Engineer: The target is a bacterial MarR family transcriptional regulator: MSDQDMIVALHPDPAKQGTRVTKATYDSYRAALLQVIPAGADGVPFTALRELVLPHLPAGLSATTSPGWWTTTVKLDLEARGLIERVPGSKPQMVRRTAT
The starting antibody Fv, numbered sequentially along each chain, is: VH: EVQLVQSGAEVKKPGSSVKVSCKASGGSFINYVSNWVRQAPGQGLEWMGGINLRAGIINYAQKFQGRVTITADESTSTAYMELSSLRSEDTAVYFCARRGLLGGGSMGIWGQGTMVTVSS VL: QSVLTQPPSASGTPGLRVTISCSGSSSNIGLMGVNWYQHLPGTAPKLLIHSDNKRASGVPDRFSGSKSGTSASLAISGLQSEDEADYYCAALDINTEHVVFGGGTKLTVL

Backbone model:
Amino acid sequence: MSDQDMIVALHPDPAKQGTRVTKATYDSYRAALLQVIPAGADGVPFTALRELVLPHLPAGLSATTSPGWWTTTVKLDLEARGLIERVPGSKPQMVRRTAT
Amino acid sequence: EVQLVQSGAEVKKPGSSVKVSCKASGGSFINYVSNWVRQAPGQGLEWMGGINLRAGIINYAQKFQGRVTITADESTSTAYMELSSLRSEDTAVYFCARRGLLGGGSMGIWGQGTMVTVSS
Amino acid sequence: QSVLTQPPSASGTPGLRVTISCSGSSSNIGLMGVNWYQHLPGTAPKLLIHSDNKRASGVPDRFSGSKSGTSASLAISGLQSEDEADYYCAALDINTEHVVFGGGTKLTVL
Repeated sequence: MSDQDMIVALHPDPAKQGTRVTKATYDSYRAALLQVIPAGADGVPFTALRELVLPHLPAGLSATTSPGWWTTTVKLDLEARGLIERVPGSKPQMVRRTAT
Repeated sequence: EVQLVQSGAEVKKPGSSVKVSCKASGGSFINYVSNWVRQAPGQGLEWMGGINLRAGIINYAQKFQGRVTITADESTSTAYMELSSLRSEDTAVYFCARRGLLGGGSMGIWGQGTMVTVSS
Repeated sequence: QSVLTQPPSASGTPGLRVTISCSGSSSNIGLMGVNWYQHLPGTAPKLLIHSDNKRASGVPDRFSGSKSGTSASLAISGLQSEDEADYYCAALDINTEHVVFGGGTKLTVL
């Protein structure tokens, strides 16, 4: 696996190193997460994302990867990049796409 | 109640640089995305770039890539925007604006603006 | 040239309703939250609407936002003379990760 096939998934804590992951798998989970995380103010529960992404993944990917780990890893990257956010004060954690 | 206080107006010659500061007053330093937006006379709002302080990510609008540098000093709760190789068309009011990363995350907190005039 | 498209001007009659449109693409308005800003010359822009349709704190309920596909709309009902201002839509673009603005709409109250 060459460095061209890898990406570093960021962590919201700047003191932590990112995680090197396969770019193809990262891209698939990113696309799925952005399909299921809404722009609307109320968002969706973080705990629901693992199940919500499954129908949006390429065939067989959920069987050959760990959806829980990948969903969390890519969700953290999207938060670090400011593309999704936690709804303020939400308990349980609700997530939505960033407005700007 | 956070307020953003920007440095004062500047008059600059073409080819020089300007560095505008934006200090958060009355608030603690927290994870923000600090954005810079300008408005030239008779023009609309134009995003220049932003710094995601929590992740250490800096994005620049392509128009300003290579001329703009955005930094932050966490100890003073101050963000900076430096624009180099100034031209007359860079005459504008420059605003800083912050978005919180923990939700409510729109640019709802703006500085008062800094007028930069570029003339020979 | 702005990434998001707004009409350059709009006008309305006091007490009536006006709408301001904003057109973008699937990578910004289609996928990301849309903001609306009011801008009076000599002042900082003021956030009116975020997350497509949520009013910012202190904004009167006569301001509302909506989104359909890649288009967004700001509506102002019960139009007042102090609503005369420039109005901007904005969103993140997921492909560039940049903030993109509309060109602005100058609203005149007649």

Analyst: Every structure and every effect on binding here is a computed prediction, not a measurement.

Engineer: What is the expected effect of the first trial, light-chain L31D+D52Y?

Analyst: Essentially no change in binding is expected. Light-chain Asp31 keeps the backbone hydrogen bond to target Arg97 but loses leucine's packing there. Light-chain Tyr52 rests against target Ala39, which aspartate only grazed, while light-chain Asn35 and Leu92 lose some packing at the target's C-terminus. Gains and losses may cancel, and the starting design remains the reference.

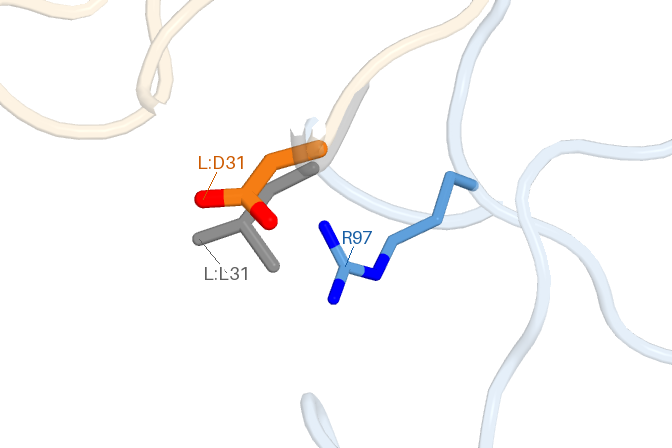
Light-chain L31D beside target Arg97, with the old side chain gray, the new one orange and the target blue. Throughout, dashed lines are the polar contacts of just the one model drawn; the discussion ignores those that don't recur across predictions.

Engineer: Any binding penalty from heavy-chain S106A + light-chain D52N?

Analyst: Yes, a large predicted penalty. Heavy-chain Ser106 brushes target Ala99 and Thr100, and light-chain Asp52 brushes target Ala39, but the variant cannot be placed reliably. Such faint contacts don't explain the loss, and neither edit can be singled out.

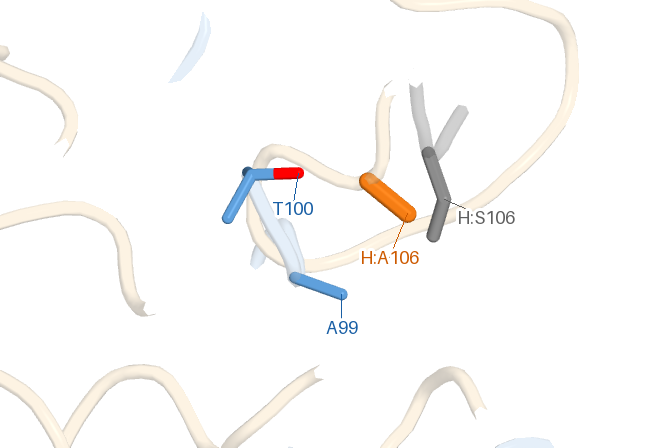
Heavy-chain S106A, overlaid on the reference pose, near target Ala99 and Thr100.

Engineer: What does heavy-chain R99K do to binding?

Analyst: It strengthens predicted binding. Lysine keeps arginine's packing against target Thr98 and Thr100, hydrogen-bonds to the backbone of target Ala99 instead of Thr100, and adds a salt bridge to target Glu85. Both side chains are positive, so lysine probably positions its charge better. Heavy-chain Ser106 gains a hydrogen bond to target Ala99's backbone, while light-chain Asn35 shifts its bond to target Thr100's backbone and loses its packing there. This becomes the reference.

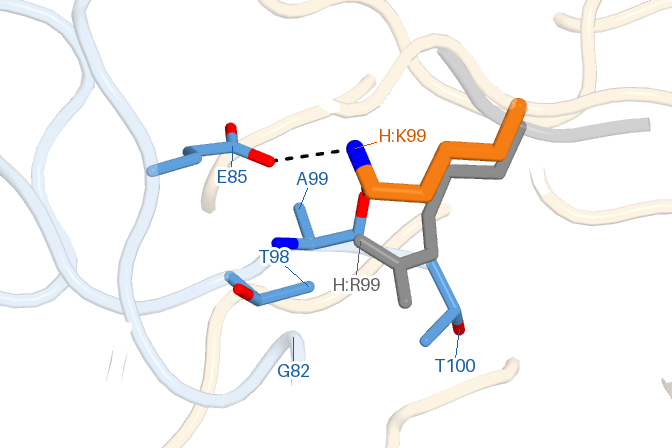
Heavy-chain R99K with target Glu85, Thr98, Ala99 and Thr100.

Engineer: Predict the outcome of light-chain G33D on complex formation.

Analyst: It is predicted to be strongly disfavoured. Light-chain Gly33 makes a backbone-to-backbone hydrogen bond with target Thr98, whereas aspartate yields no dependable pose. Backbones this close may leave no room for a side chain.

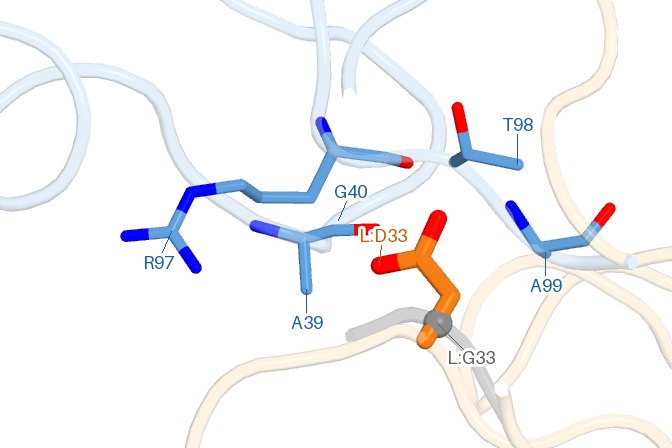
Light-chain G33D, overlaid on the reference pose, near target Ala39 and Thr98.

Engineer: Does binding survive light-chain L92E intact?

Analyst: No, it is predicted to weaken sharply. Light-chain Leu92 lies against target Thr100, and with glutamate the docking becomes uncertain. Putting a charge into a nonpolar contact is plausibly costly.

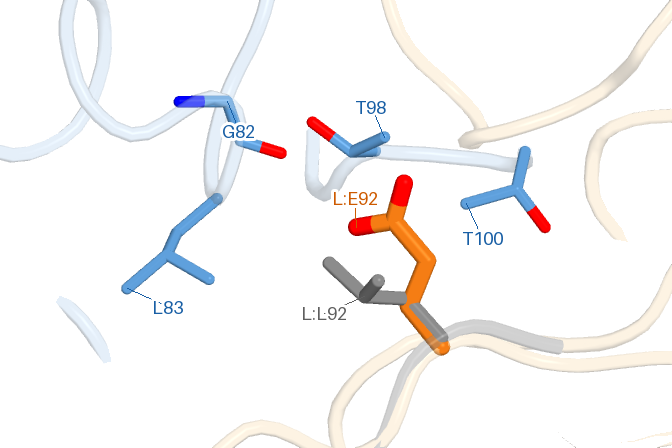
Light-chain L92E, overlaid on the reference pose, near target Leu83 and Thr100.

Engineer: What effect is expected from light-chain L92Y?

Analyst: It is expected to diminish binding greatly. Leucine's contact with target Thr100 again gives way to an unresolved pose. Tyrosine is uncharged but bulky, so shape seems to matter here too.

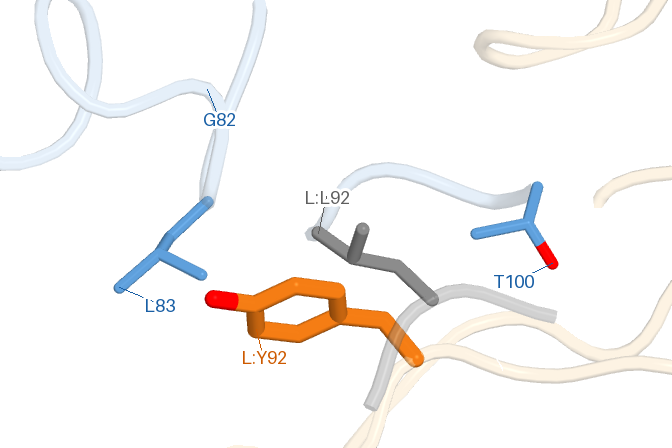
Light-chain L92Y with target Gly82, Leu83 and Thr100.

Engineer: Any penalty from light-chain S51K?

Analyst: Yes, a heavy one is predicted. Light-chain Ser51 nestles against target Ala41, and the lysine variant has no trustworthy placement. A long, charged side chain may not fit where serine does.

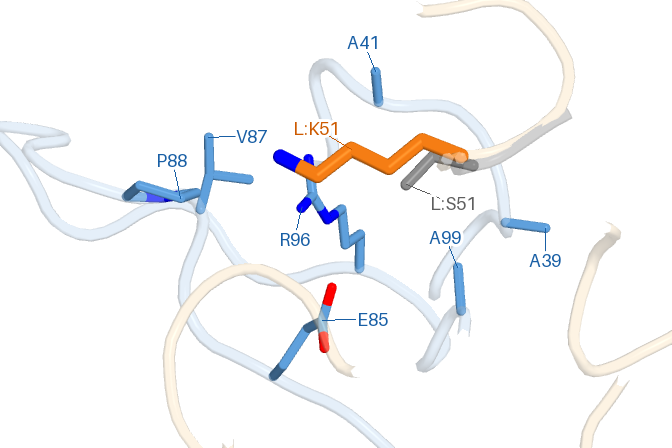
Light-chain S51K, overlaid on the reference pose, near target Ala41, Glu85 and Arg96.

Engineer: What does heavy-chain A55Y do?

Analyst: It greatly weakens modelled binding. Heavy-chain Ala55 sits against target Ala80, and no convincing complex emerges with tyrosine. Its ring probably crowds a spot suited to a methyl group.

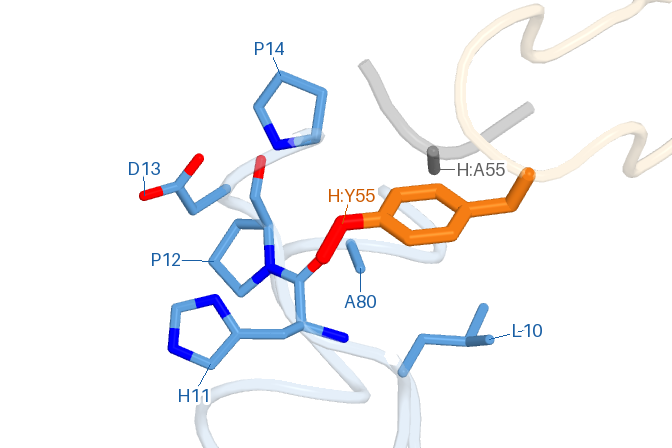
Heavy-chain A55Y with target Pro12, Pro14 and Ala80.

Engineer: How does complex formation fare with heavy-chain L53F + light-chain G33L?

Analyst: It is predicted to be strongly disfavoured. In the reference, heavy-chain Leu53 skims target Pro14 and light-chain Gly33 bonds to target Thr98, but the variant's arrangement is uncertain. G33D makes the light-chain edit a suspect, though this trial cannot separate the two.

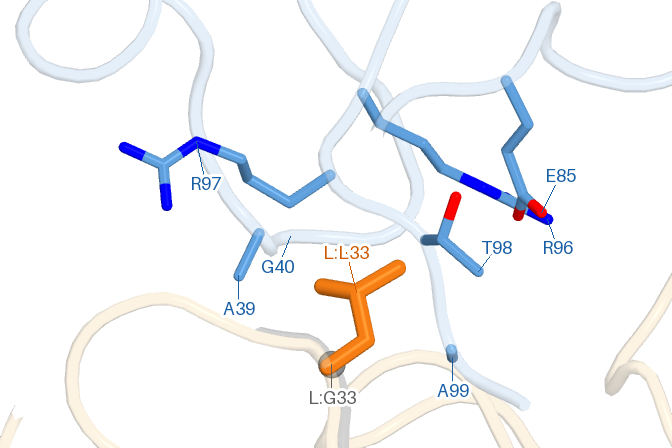
Light-chain G33L, overlaid on the reference pose, near target Ala39, Arg97 and Thr98.

Engineer: Does binding survive heavy-chain R54Y intact?

Analyst: No, predicted binding falls steeply. Heavy-chain Arg54 lies along target Pro12 and Pro14 and hydrogen-bonds to Pro12's backbone. Tyrosine gives no reliable pose, perhaps because its rigid ring cannot match arginine's flexible reach.

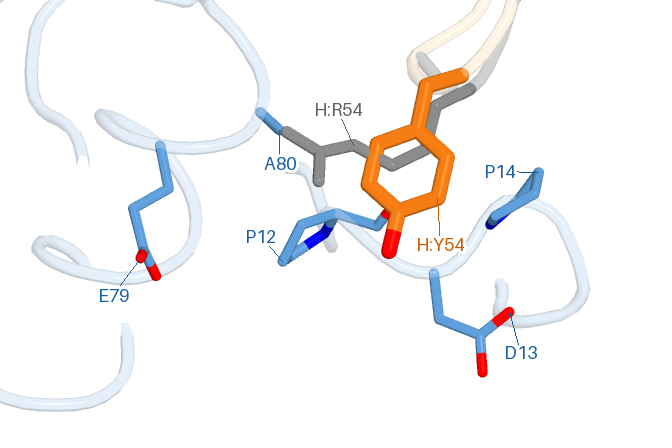
Heavy-chain R54Y with target Pro12, Asp13 and Pro14.

Engineer: What is the expected effect of light-chain G33A?

Analyst: It is expected to diminish binding severely. The backbone pairing with target Thr98 gives way to an uncertain pose. Even a methyl group may be too much, or the loop may need a conformation that only glycine adopts easily.

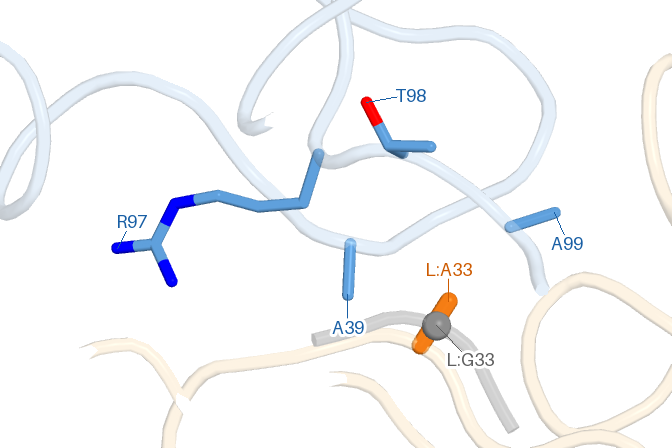
Light-chain G33A with target Ala39, Arg97, Thr98 and Ala99.

Engineer: Any binding penalty from heavy-chain L101I+G103S?

Analyst: None; it's a predicted bonus. Heavy-chain Leu101 grazes target Glu85, whereas isoleucine grazes target Glu79. Heavy-chain position 103 lightly touches target Arg86 and Pro88 both before and after. These contacts don't explain the gain. Adding a beta-branched residue and removing a glycine might steady CDR-H3, but neither edit can take the credit alone. Both join R99K in the reference.

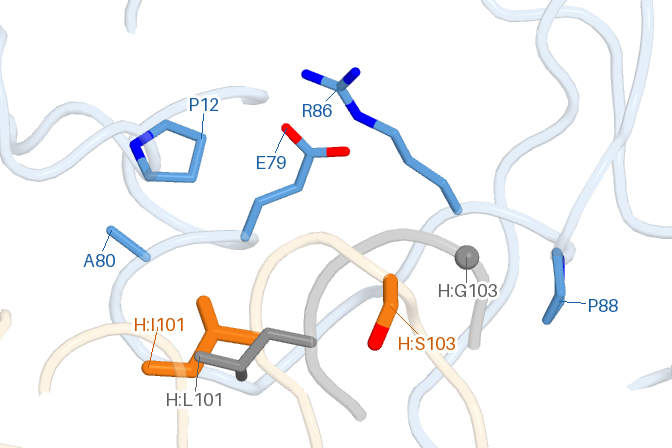
Heavy-chain L101I+G103S with target Glu79, Ala80, Arg86 and Pro88.

Engineer: What does light-chain G33W do to binding?

Analyst: It greatly weakens computed binding. Glycine pairs with target Thr98's backbone, while tryptophan leaves the complex unresolved. A site that rejects alanine is unlikely to accommodate an indole.

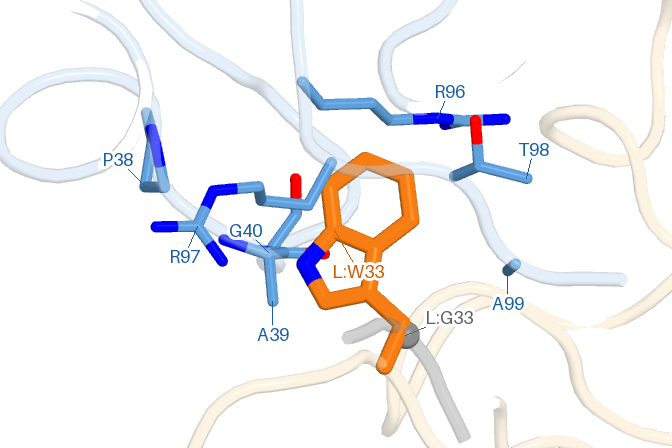
Light-chain G33W, overlaid on the reference pose, near target Pro38, Ala39 and Thr98.

Engineer: Predict how light-chain G33Y affects complex formation.

Analyst: It is predicted to be heavily disfavoured. No credible pose replaces the one in which glycine bonds to target Thr98. Charged, aliphatic and aromatic replacements all fare badly, which suggests that having any side chain is the problem.

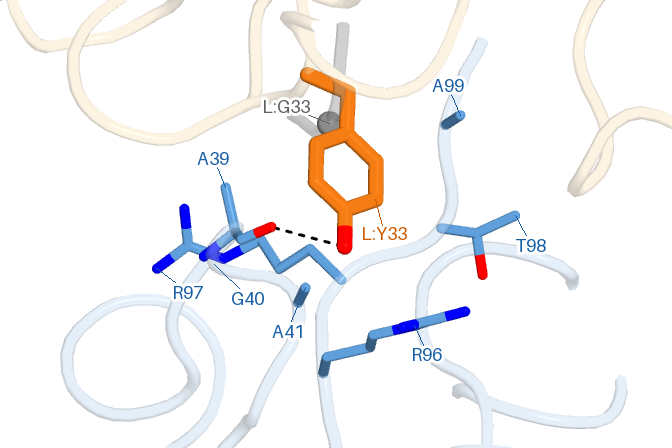
Light-chain G33Y with target Ala39, Ala41 and Thr98.

Engineer: Does binding survive heavy-chain K99R intact?

Analyst: No, it is predicted to weaken. Arginine still contacts target Thr98 and Thr100 but loses the salt bridge to target Glu85 and the hydrogen bond to target Ala99. New packing between heavy-chain Leu102 and target Glu79 apparently doesn't compensate. The reversal supports the idea that charge placement matters, and lysine stays.

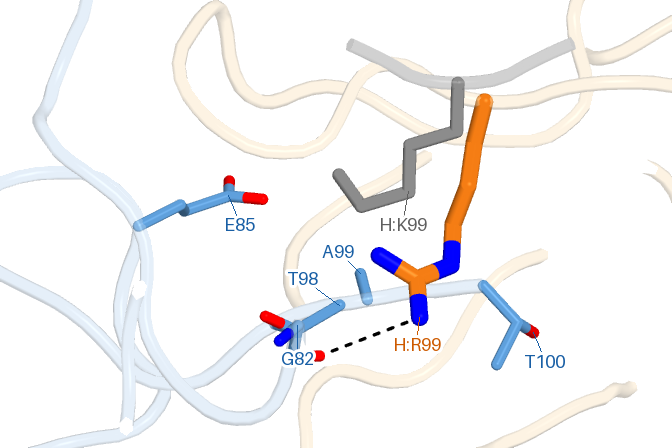
Heavy-chain K99R with target Glu85, Thr98, Ala99 and Thr100.

Engineer: What is the expected effect of heavy-chain F29I?

Analyst: It is expected to enhance binding greatly. Neither phenylalanine nor isoleucine makes a persistent target contact from this CDR-H1 position. Elsewhere, light-chain Ser51 gains a backbone-to-backbone hydrogen bond with target Ala41. The smaller side chain may alter the loop's internal packing and reseat the antibody, though the contacts don't establish how. This becomes the reference.

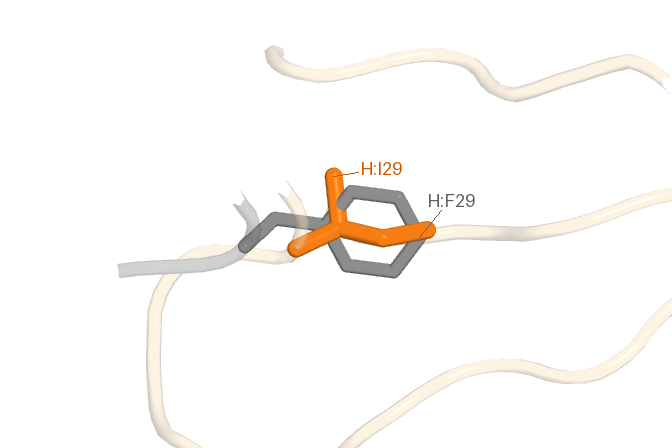
Heavy-chain F29I, with no target residue near enough to draw.

Engineer: Which design is best overall?

Analyst: The one carrying heavy-chain F29I+R99K+L101I+G103S, with the light chain unchanged. Its interface is confidently modelled, and it is predicted to bind far better than the start.
Its sequence is: VH: EVQLVQSGAEVKKPGSSVKVSCKASGGSIINYVSNWVRQAPGQGLEWMGGINLRAGIINYAQKFQGRVTITADESTSTAYMELSSLRSEDTAVYFCARKGILSGGSMGIWGQGTMVTVSS VL: QSVLTQPPSASGTPGLRVTISCSGSSSNIGLMGVNWYQHLPGTAPKLLIHSDNKRASGVPDRFSGSKSGTSASLAISGLQSEDEADYYCAALDINTEHVVFGGGTKLTVL

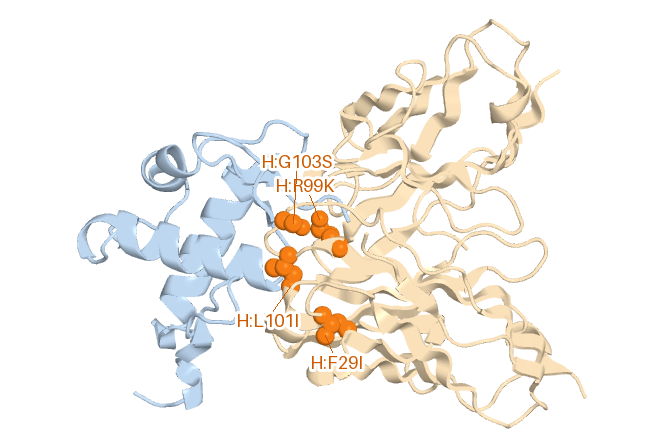
The final complex, with the target pale blue, the binder pale orange and the changed side chains as orange spheres.

Engineer: What does this target want from a binder?

Analyst: The predictions favour a close grip on the target's C-terminal Thr98, Ala99 and Thr100. Light-chain Gly33 and Asn35 and heavy-chain Lys99, Ser106 and Met107 hydrogen-bond to that backbone, while the aliphatic light-chain Met32, Leu92 and Val99 pack around it. Lysine suits heavy-chain position 99 better than arginine, apparently because it also pairs with target Glu85.

Around that grip, they favour small residues at light-chain 51, beside target Ala41, and heavy-chain 55, beside target Ala80 and Arg81. Heavy-chain Arg54 supplies reach and hydrogen bonds to the target loop around Pro14. Heavy-chain Ile29 seems to help indirectly, and heavy-chain Ile101 and Ser103 are supported only as a pair.

They argue against any side chain at light-chain 33, glutamate or tyrosine at light-chain 92, lysine at light-chain 51, and tyrosine at heavy-chain 54 or 55.